Substitutions in a minibinder against an LptE family protein

The target was an LptE family protein from a Saprospiraceae bacterium: MTTYFVDNFQNDAIGAPGDLHQRFTEGLRAKIRNESRLTYNEQNPDIEFSGRIVRFSITPESPQAGNTVALNKFEITVSVDYFNNKDESKNWKSKQFTFFRTFESDKDFISIQDALIDEIFKQLYENVFNEAFTGW

The starting minibinder was: SQEAVLAVLEVHQRSFEDRMKEFEAAGNDKAKVQELVNSMKGGHTRFQNQINKAKEPSPDILEIIEKFEKRYEEGLALMEERRDQ

Folding the sequences together gives this model.
């Protein structure tokens, strides 16, 4: 295994910022570049990733004991296609990765959105990376 | 396996449709159209390499592959034509 490719992820999530899928793509490329020995190769990669953002949602959280401020749950799900061109038994189609953060309902979501996305994406990159590279 | 070939087809067909949507949205943005041409060529090569590993696809799958190849060539030609105008 010497090469990888990350195709541009697409956006299928209603309400997501217009550049969210590009942001995820660039972060996943950086994750693999920085934490593996693989070289980027678009034409003939040993492994390749593609997919789409499929959820970008805020929902109310149930009240919890000792918490006087209502919470919201901000959740992102990414559907990932993975091809291992050296071992097709490792392939996945539309494998979903989800992560979330809670925030106080009196906060302005727009003002904290980028920080929450960064936290969620960091964990999503980790989860995708570990699922693809575990057992190497 | 025939199931593995169908999975490859499904993923690449969806990627093709996404690139065609981006192409239509790009209008006359030549830099974006060139980026899409490069992406289409890379995707085609990766598709061919994955399909060529399949042994004796069924006649039904071969027909799907042939129809997809034709659509792919037509889409790429449209992109190259707009790039070159």
């Amino acid at each position: 295994m010497t090469t990888y490719f990350v195709d541009n992820f697409q956006n299928d999530a209603i309400g997501a910022p217009g550049d969210l899928h590009q942001r995820f793509t660039e972060g996943l490329r950086a994750k693999i570049r920085n934490e593996s020995r693989l070289t980027y190769n678009e034409q003939n990669p040993d492994i390749e990733f593609s997919g789409r953002i499929v959820r970008f949602s805020i929902t109310p959280e149930s009240p919890q004991a000792g918490n006087t401020v209502a919470l919201n749950k901000f959740e992102i799900t990414v559907s990932v296609d993975y091809f291992n061109n050296k071992d097709e038994s490792k392939n996945w189609k539309s494998k979903q990765f989800t992560f979330f953060r809670t925030f106080e309902s009196d906060k302005d979501f727009i003002s904290i959105q980028d920080a929450l996305i960064d936290e969620i994406f960091k964990q999503l990159y980790e989860n995708v990376f570990n699922e693809a590279f575990t057992g190497w | 396996s025939q199931e593995a070939v169908l999975a490859v087809l499904e993923v690449h067909q969806r990627s093709f449709e996404d690139r065609m949507k981006e192409f239509e949205a790009a209008g006359n943005d030549k830099a974006k159209v060139q980026e899409l041409v490069n992406s289409m060529k890379g995707g085609h090569t990766r598709f061919q390499n994955q399909i060529n590993k399949a042994k004796e696809p069924s006649p039904d799958i071969l027909e799907i592959i042939e129809k997809f190849e034709k659509r792919y060539e037509e889409g790429l030609a449209l992109m190259e034509e707009r790039r070159d105008q």

All structures and binding changes here were computed rather than measured, and reflect how a structure prediction model judged each variant's interface.

Trial 1, K53->L, gave a large predicted loss against the starting design. K53, on the binder's second helix, had hydrogen bonded to the backbone of target N85. A leucine side chain cannot donate that bond, which may be why the variant could not be placed reliably on the target.

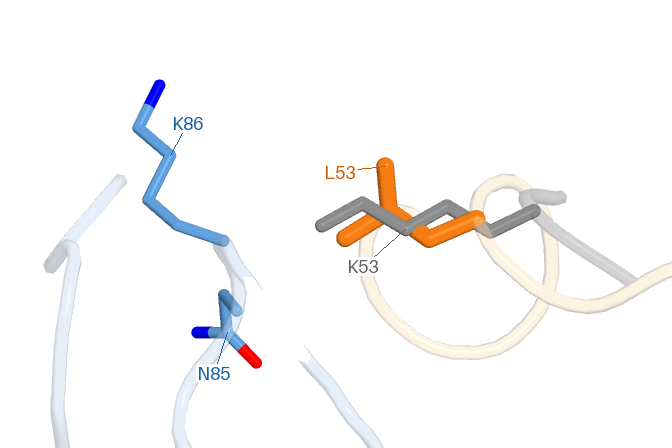
K53->L near target N85 and K86, with the old side chain in gray, the new one in orange and target residues in blue. The close-ups each come from a single predicted structure, whose polar contacts are dashed; the text counts only contacts that most of the models share.

Trial 2 made V11->Y on the first helix, and predicted affinity was much lower. The valine had rested against target D81, F83 and K93. No dependable complex emerged with tyrosine, plausibly because its ring was too large for the space.

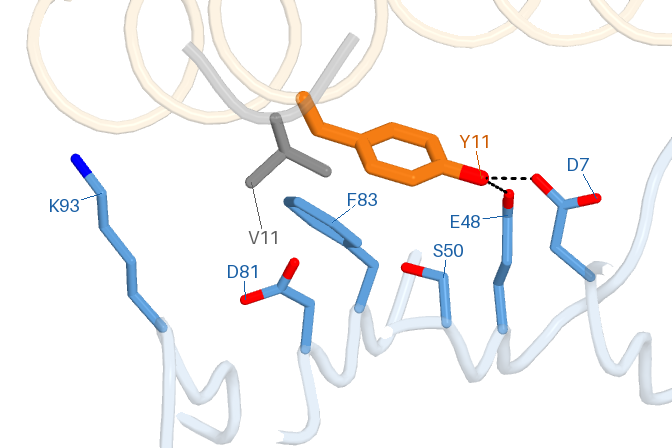
V11->Y with target D7, E48, S50, D81, F83 and K93.

In trial 3, Q50->I on the second helix had a strongly negative predicted effect. Glutamine had hydrogen bonded to target E48 and N85 while lying against F83. The variant's binding mode was uncertain, but isoleucine has no amide, so losing those bonds was a likely cause.

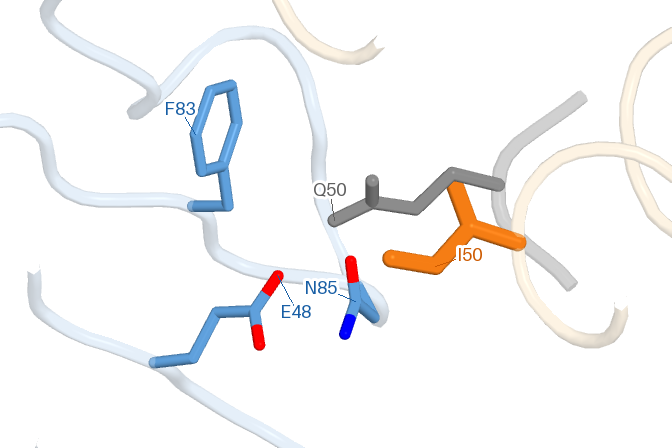
Q50->I with target E48, F83 and N85.

Trial 4, R14->A on the first helix, lowered predicted affinity. Binder R14 had sat against target R52, putting like charges close together. Alanine removed that charge yet left the binder without a well-defined placement, suggesting that the arginine contributed more than any repulsion cost.

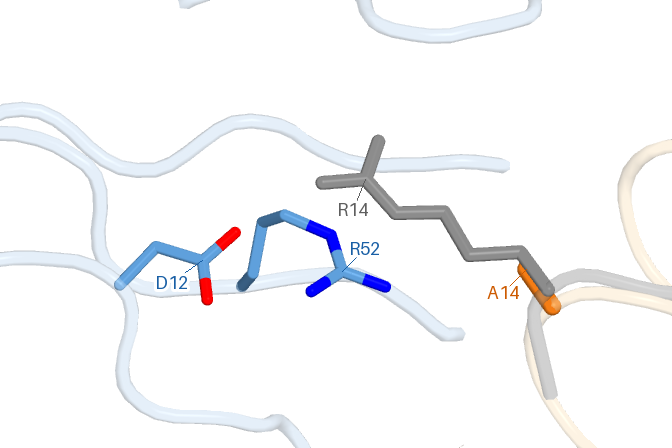
R14->A with target D12 and R52.

Trial 5 introduced R46->I on the second helix, for a large predicted loss. The arginine had formed salt bridges with target D7 and E48, hydrogen bonded to the backbone of E42, and contacted F5 and P45. Isoleucine could replace none of the polar interactions, which probably explains why no convincing complex was found.

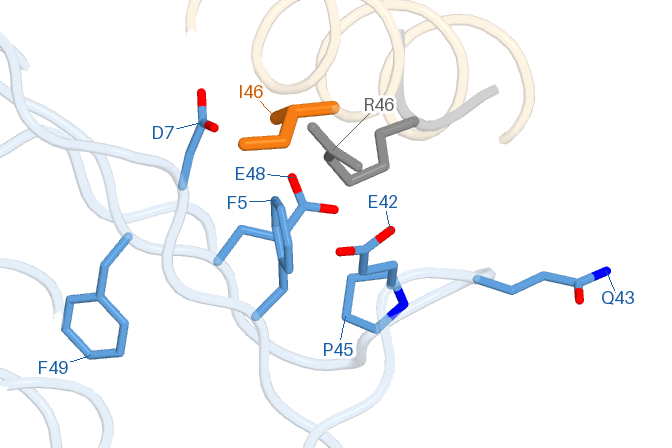
R46->I with target F5, D7, E42, P45 and E48.

With D18->N in trial 6, predicted affinity was much higher. This first-helix residue kept its contact with target Q10 and gave up a salt bridge to target R52, while binder S15 gained a hydrogen bond to target D7. Shedding a negative charge may have suited a target face rich in carboxylates, though the contacts did not fully explain so large a gain. This variant replaced the starting design as the incumbent.

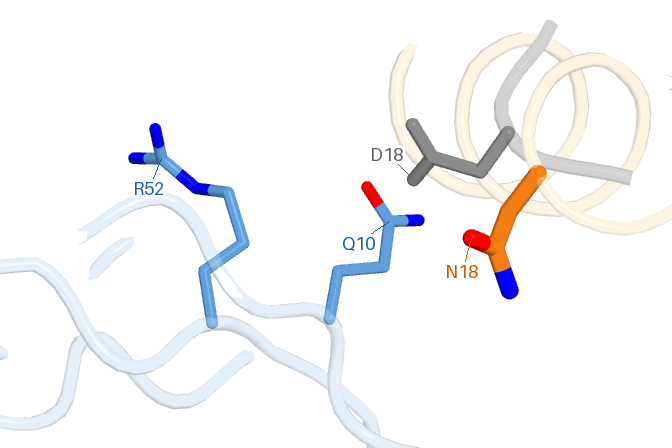
D18->N with target Q10 and R52.

Trial 7 added A7->W on the first helix and produced a predicted gain. Alanine had only grazed target F83 and K93. Tryptophan spread across target D81, F83, N91, W92 and K93 and hydrogen bonded to D81, which apparently outweighed the loss of a salt bridge between binder E10 and target K93. The incumbent now carried W7 and N18.

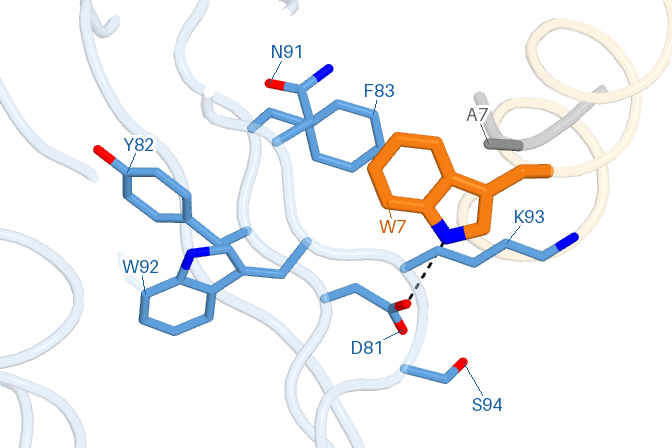
A7->W with target D81, F83, N91, W92 and K93.

Trial 8, K53->R, left predicted affinity about the same. Arginine preserved the hydrogen bond to the backbone of target N85 and added further bonding and packing with that residue, to no evident benefit. Taken with the leucine result, this suggested that either long, positive hydrogen bond donor would serve. The incumbent kept lysine.

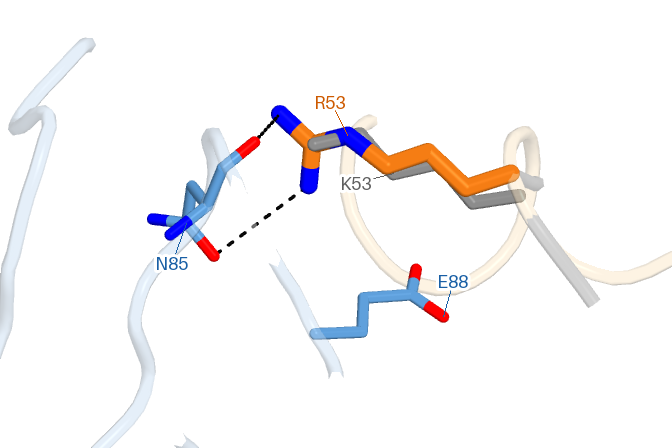
K53->R with target N85 and E88.

In trial 9, the predicted effect of N49->V on the second helix was neutral. Asparagine had hydrogen bonded to target N44, whereas valine made no lasting contact, and binder Q50 also lost its bond to target N85. Both bonds therefore seemed dispensable here. The substitution was not kept.

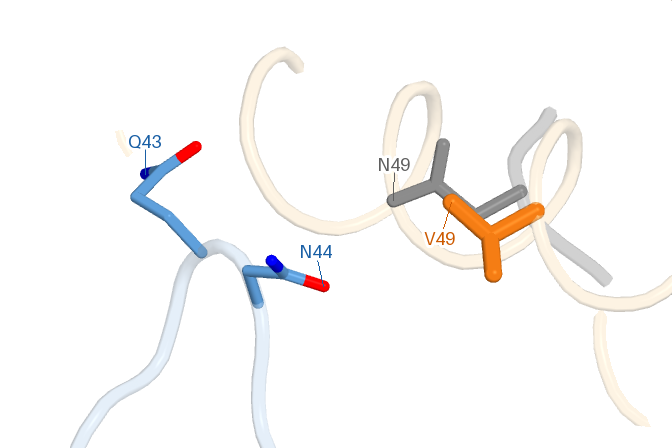
N49->V with target Q43 and N44.

Trial 10 made E22->D on the first helix, with no appreciable predicted change. Both side chains merely brushed target N8, so shortening the residue while keeping its charge probably disturbed little. The incumbent stood.

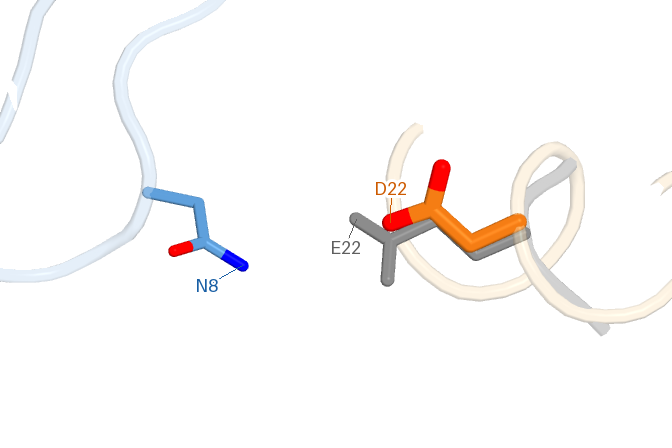
E22->D with target N8.

Trial 11, W7->I, brought a large predicted loss. Isoleucine still touched target F83 and K93, but lacked tryptophan's hydrogen bond to D81 and its packing against D81, N91 and W92. The salt bridge from binder E10 to target K93 returned without making up the difference. Hydrophobicity alone seemed insufficient, and the broad indole with its NH donor stayed.

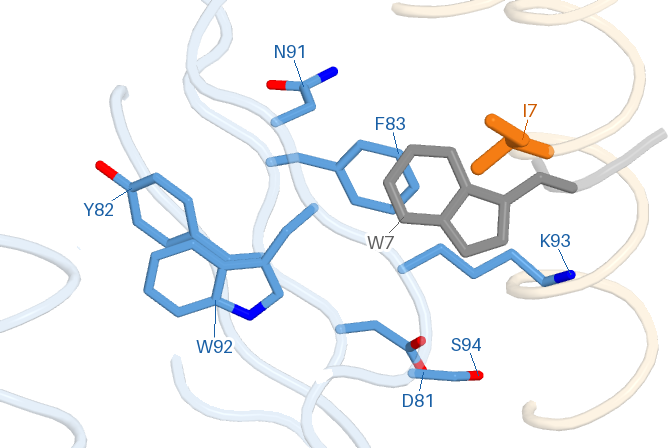
W7->I with target D81, F83, N91, W92 and K93.

Trial 12 tested R46->I in the incumbent carrying W7 and N18, and predicted affinity was again much lower. This time isoleucine could be placed, against target P45, I47, E48 and F83, but arginine's salt bridges and backbone hydrogen bond were gone. Elsewhere, binder H12 picked up target E48 and F83, and binder N18 bonded to target Q10. Binder R14 lost contacts with target Q10 and R52, and binder N49 its bond to target N44. The rearranged interface apparently could not replace the charge pairing.

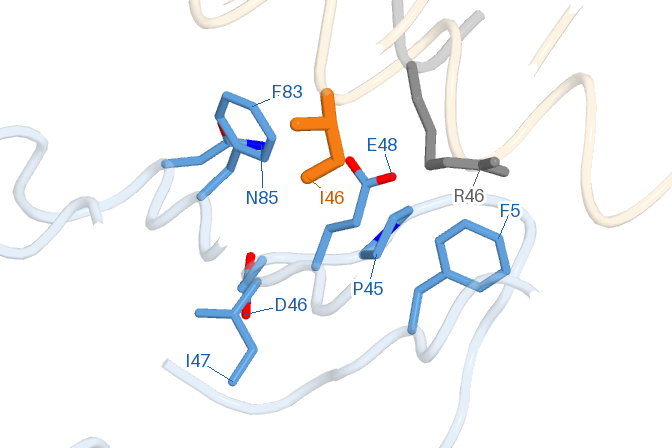
R46->I with target F5, P45, I47, E48 and F83.

V33->I, in trial 13, made essentially no difference to predicted affinity. Neither side chain at this second-helix position had a persistent contact with the target, so the extra carbon presumably had nothing to engage. Valine was retained.

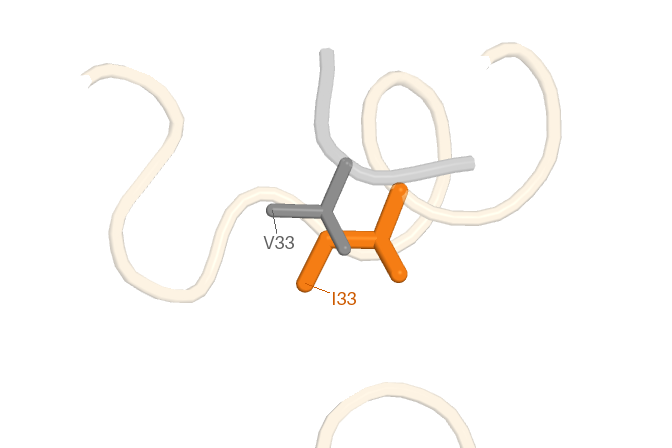
V33->I, with no target residue close enough to draw.

Trial 14 tried R46->L, and the predicted effect was strongly negative. No trustworthy placement was obtained. Like isoleucine, leucine could not pair with target D7 and E48 or bond to the E42 backbone, which pointed to missing charge, reach and donors rather than to a particular branching pattern.

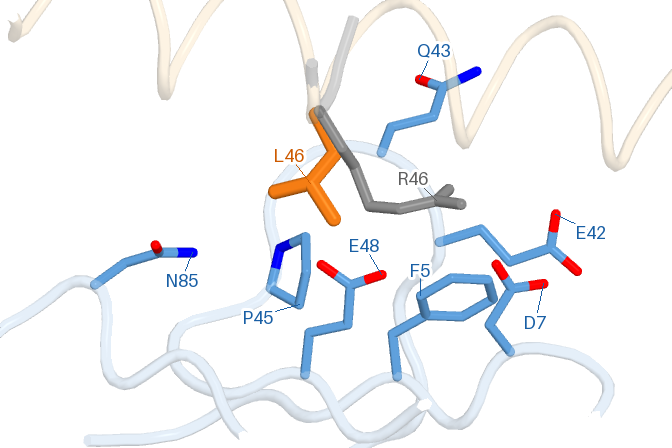
R46->L with target F5, D7, E42, P45 and E48.

In trial 15, G42->A on the second helix had a positive predicted effect. Glycine had scarcely reached target E42 and Q43, while alanine settled against both. Binder R14 gained a hydrogen bond to target S50, and binder N18 traded packing against target Q10 for hydrogen bonds to Q10 and the N8 backbone. Binder N49 lost its bond to target N44. The methyl group may have filled a small gap and steadied the helix, and A42 joined the incumbent.

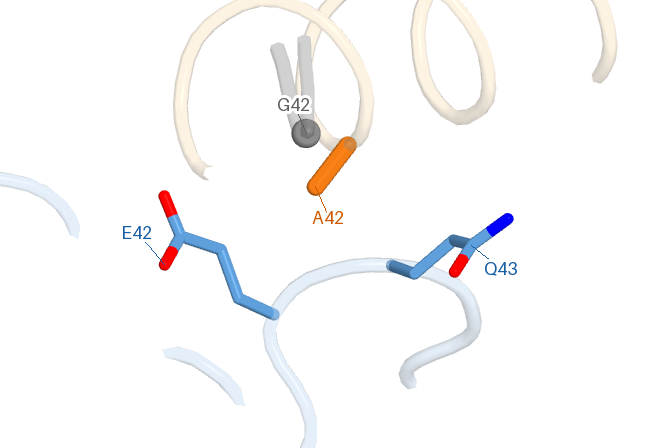
G42->A with target E42 and Q43.

Trial 16, E17->D on the first helix, left predicted affinity roughly level. Glutamate's faint contact with target Q10 disappeared, while binder R14 gained contact with target G51 and binder R46 a salt bridge with target D7. Position 17 appeared peripheral, and the substitution was not carried forward.

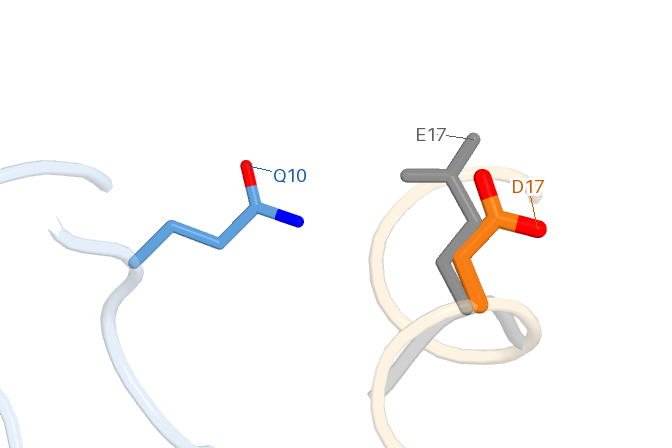
E17->D with target Q10.

The best design overall was A7->W + D18->N + G42->A, with a confidently modelled interface and much higher predicted affinity than the start: SQEAVLWVLEVHQRSFENRMKEFEAAGNDKAKVQELVNSMKAGHTRFQNQINKAKEPSPDILEIIEKFEKRYEEGLALMEERRDQ

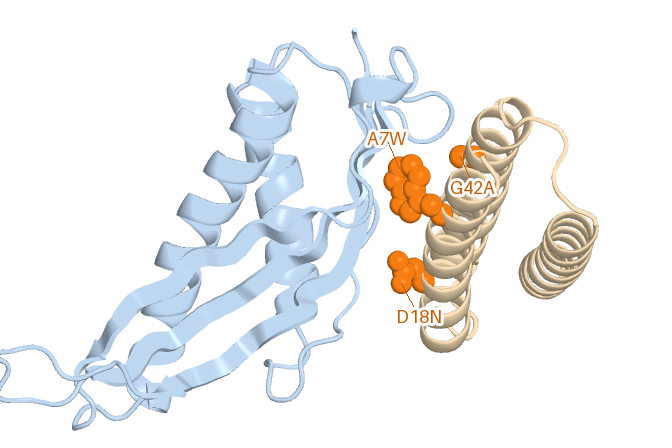
The final complex, with the target in pale blue, the binder in pale orange and the substituted side chains as orange spheres.

On the binder's first helix, the predictions favored tryptophan at 7 to cover the target patch around D81, F83 and K93, with a compact valine beside it at 11. They preferred arginine to alanine at 14, despite nearby target R52, and neutral asparagine to aspartate at 18, facing target N8 and Q10. On the second helix, they favored alanine at 42 against target E42 and Q43, arginine at 46 by the acidic target residues D7 and E48, glutamine at 50 to bond with target E48, and lysine or arginine at 53 to reach the backbone of target N85.

Binder positions 17, 22, 33 and 49 tolerated the substitutions tried. The predictions argued against isoleucine at 7, a bulky ring at 11 and, most consistently, aliphatic replacements for the polar side chains at 46, 50 and 53.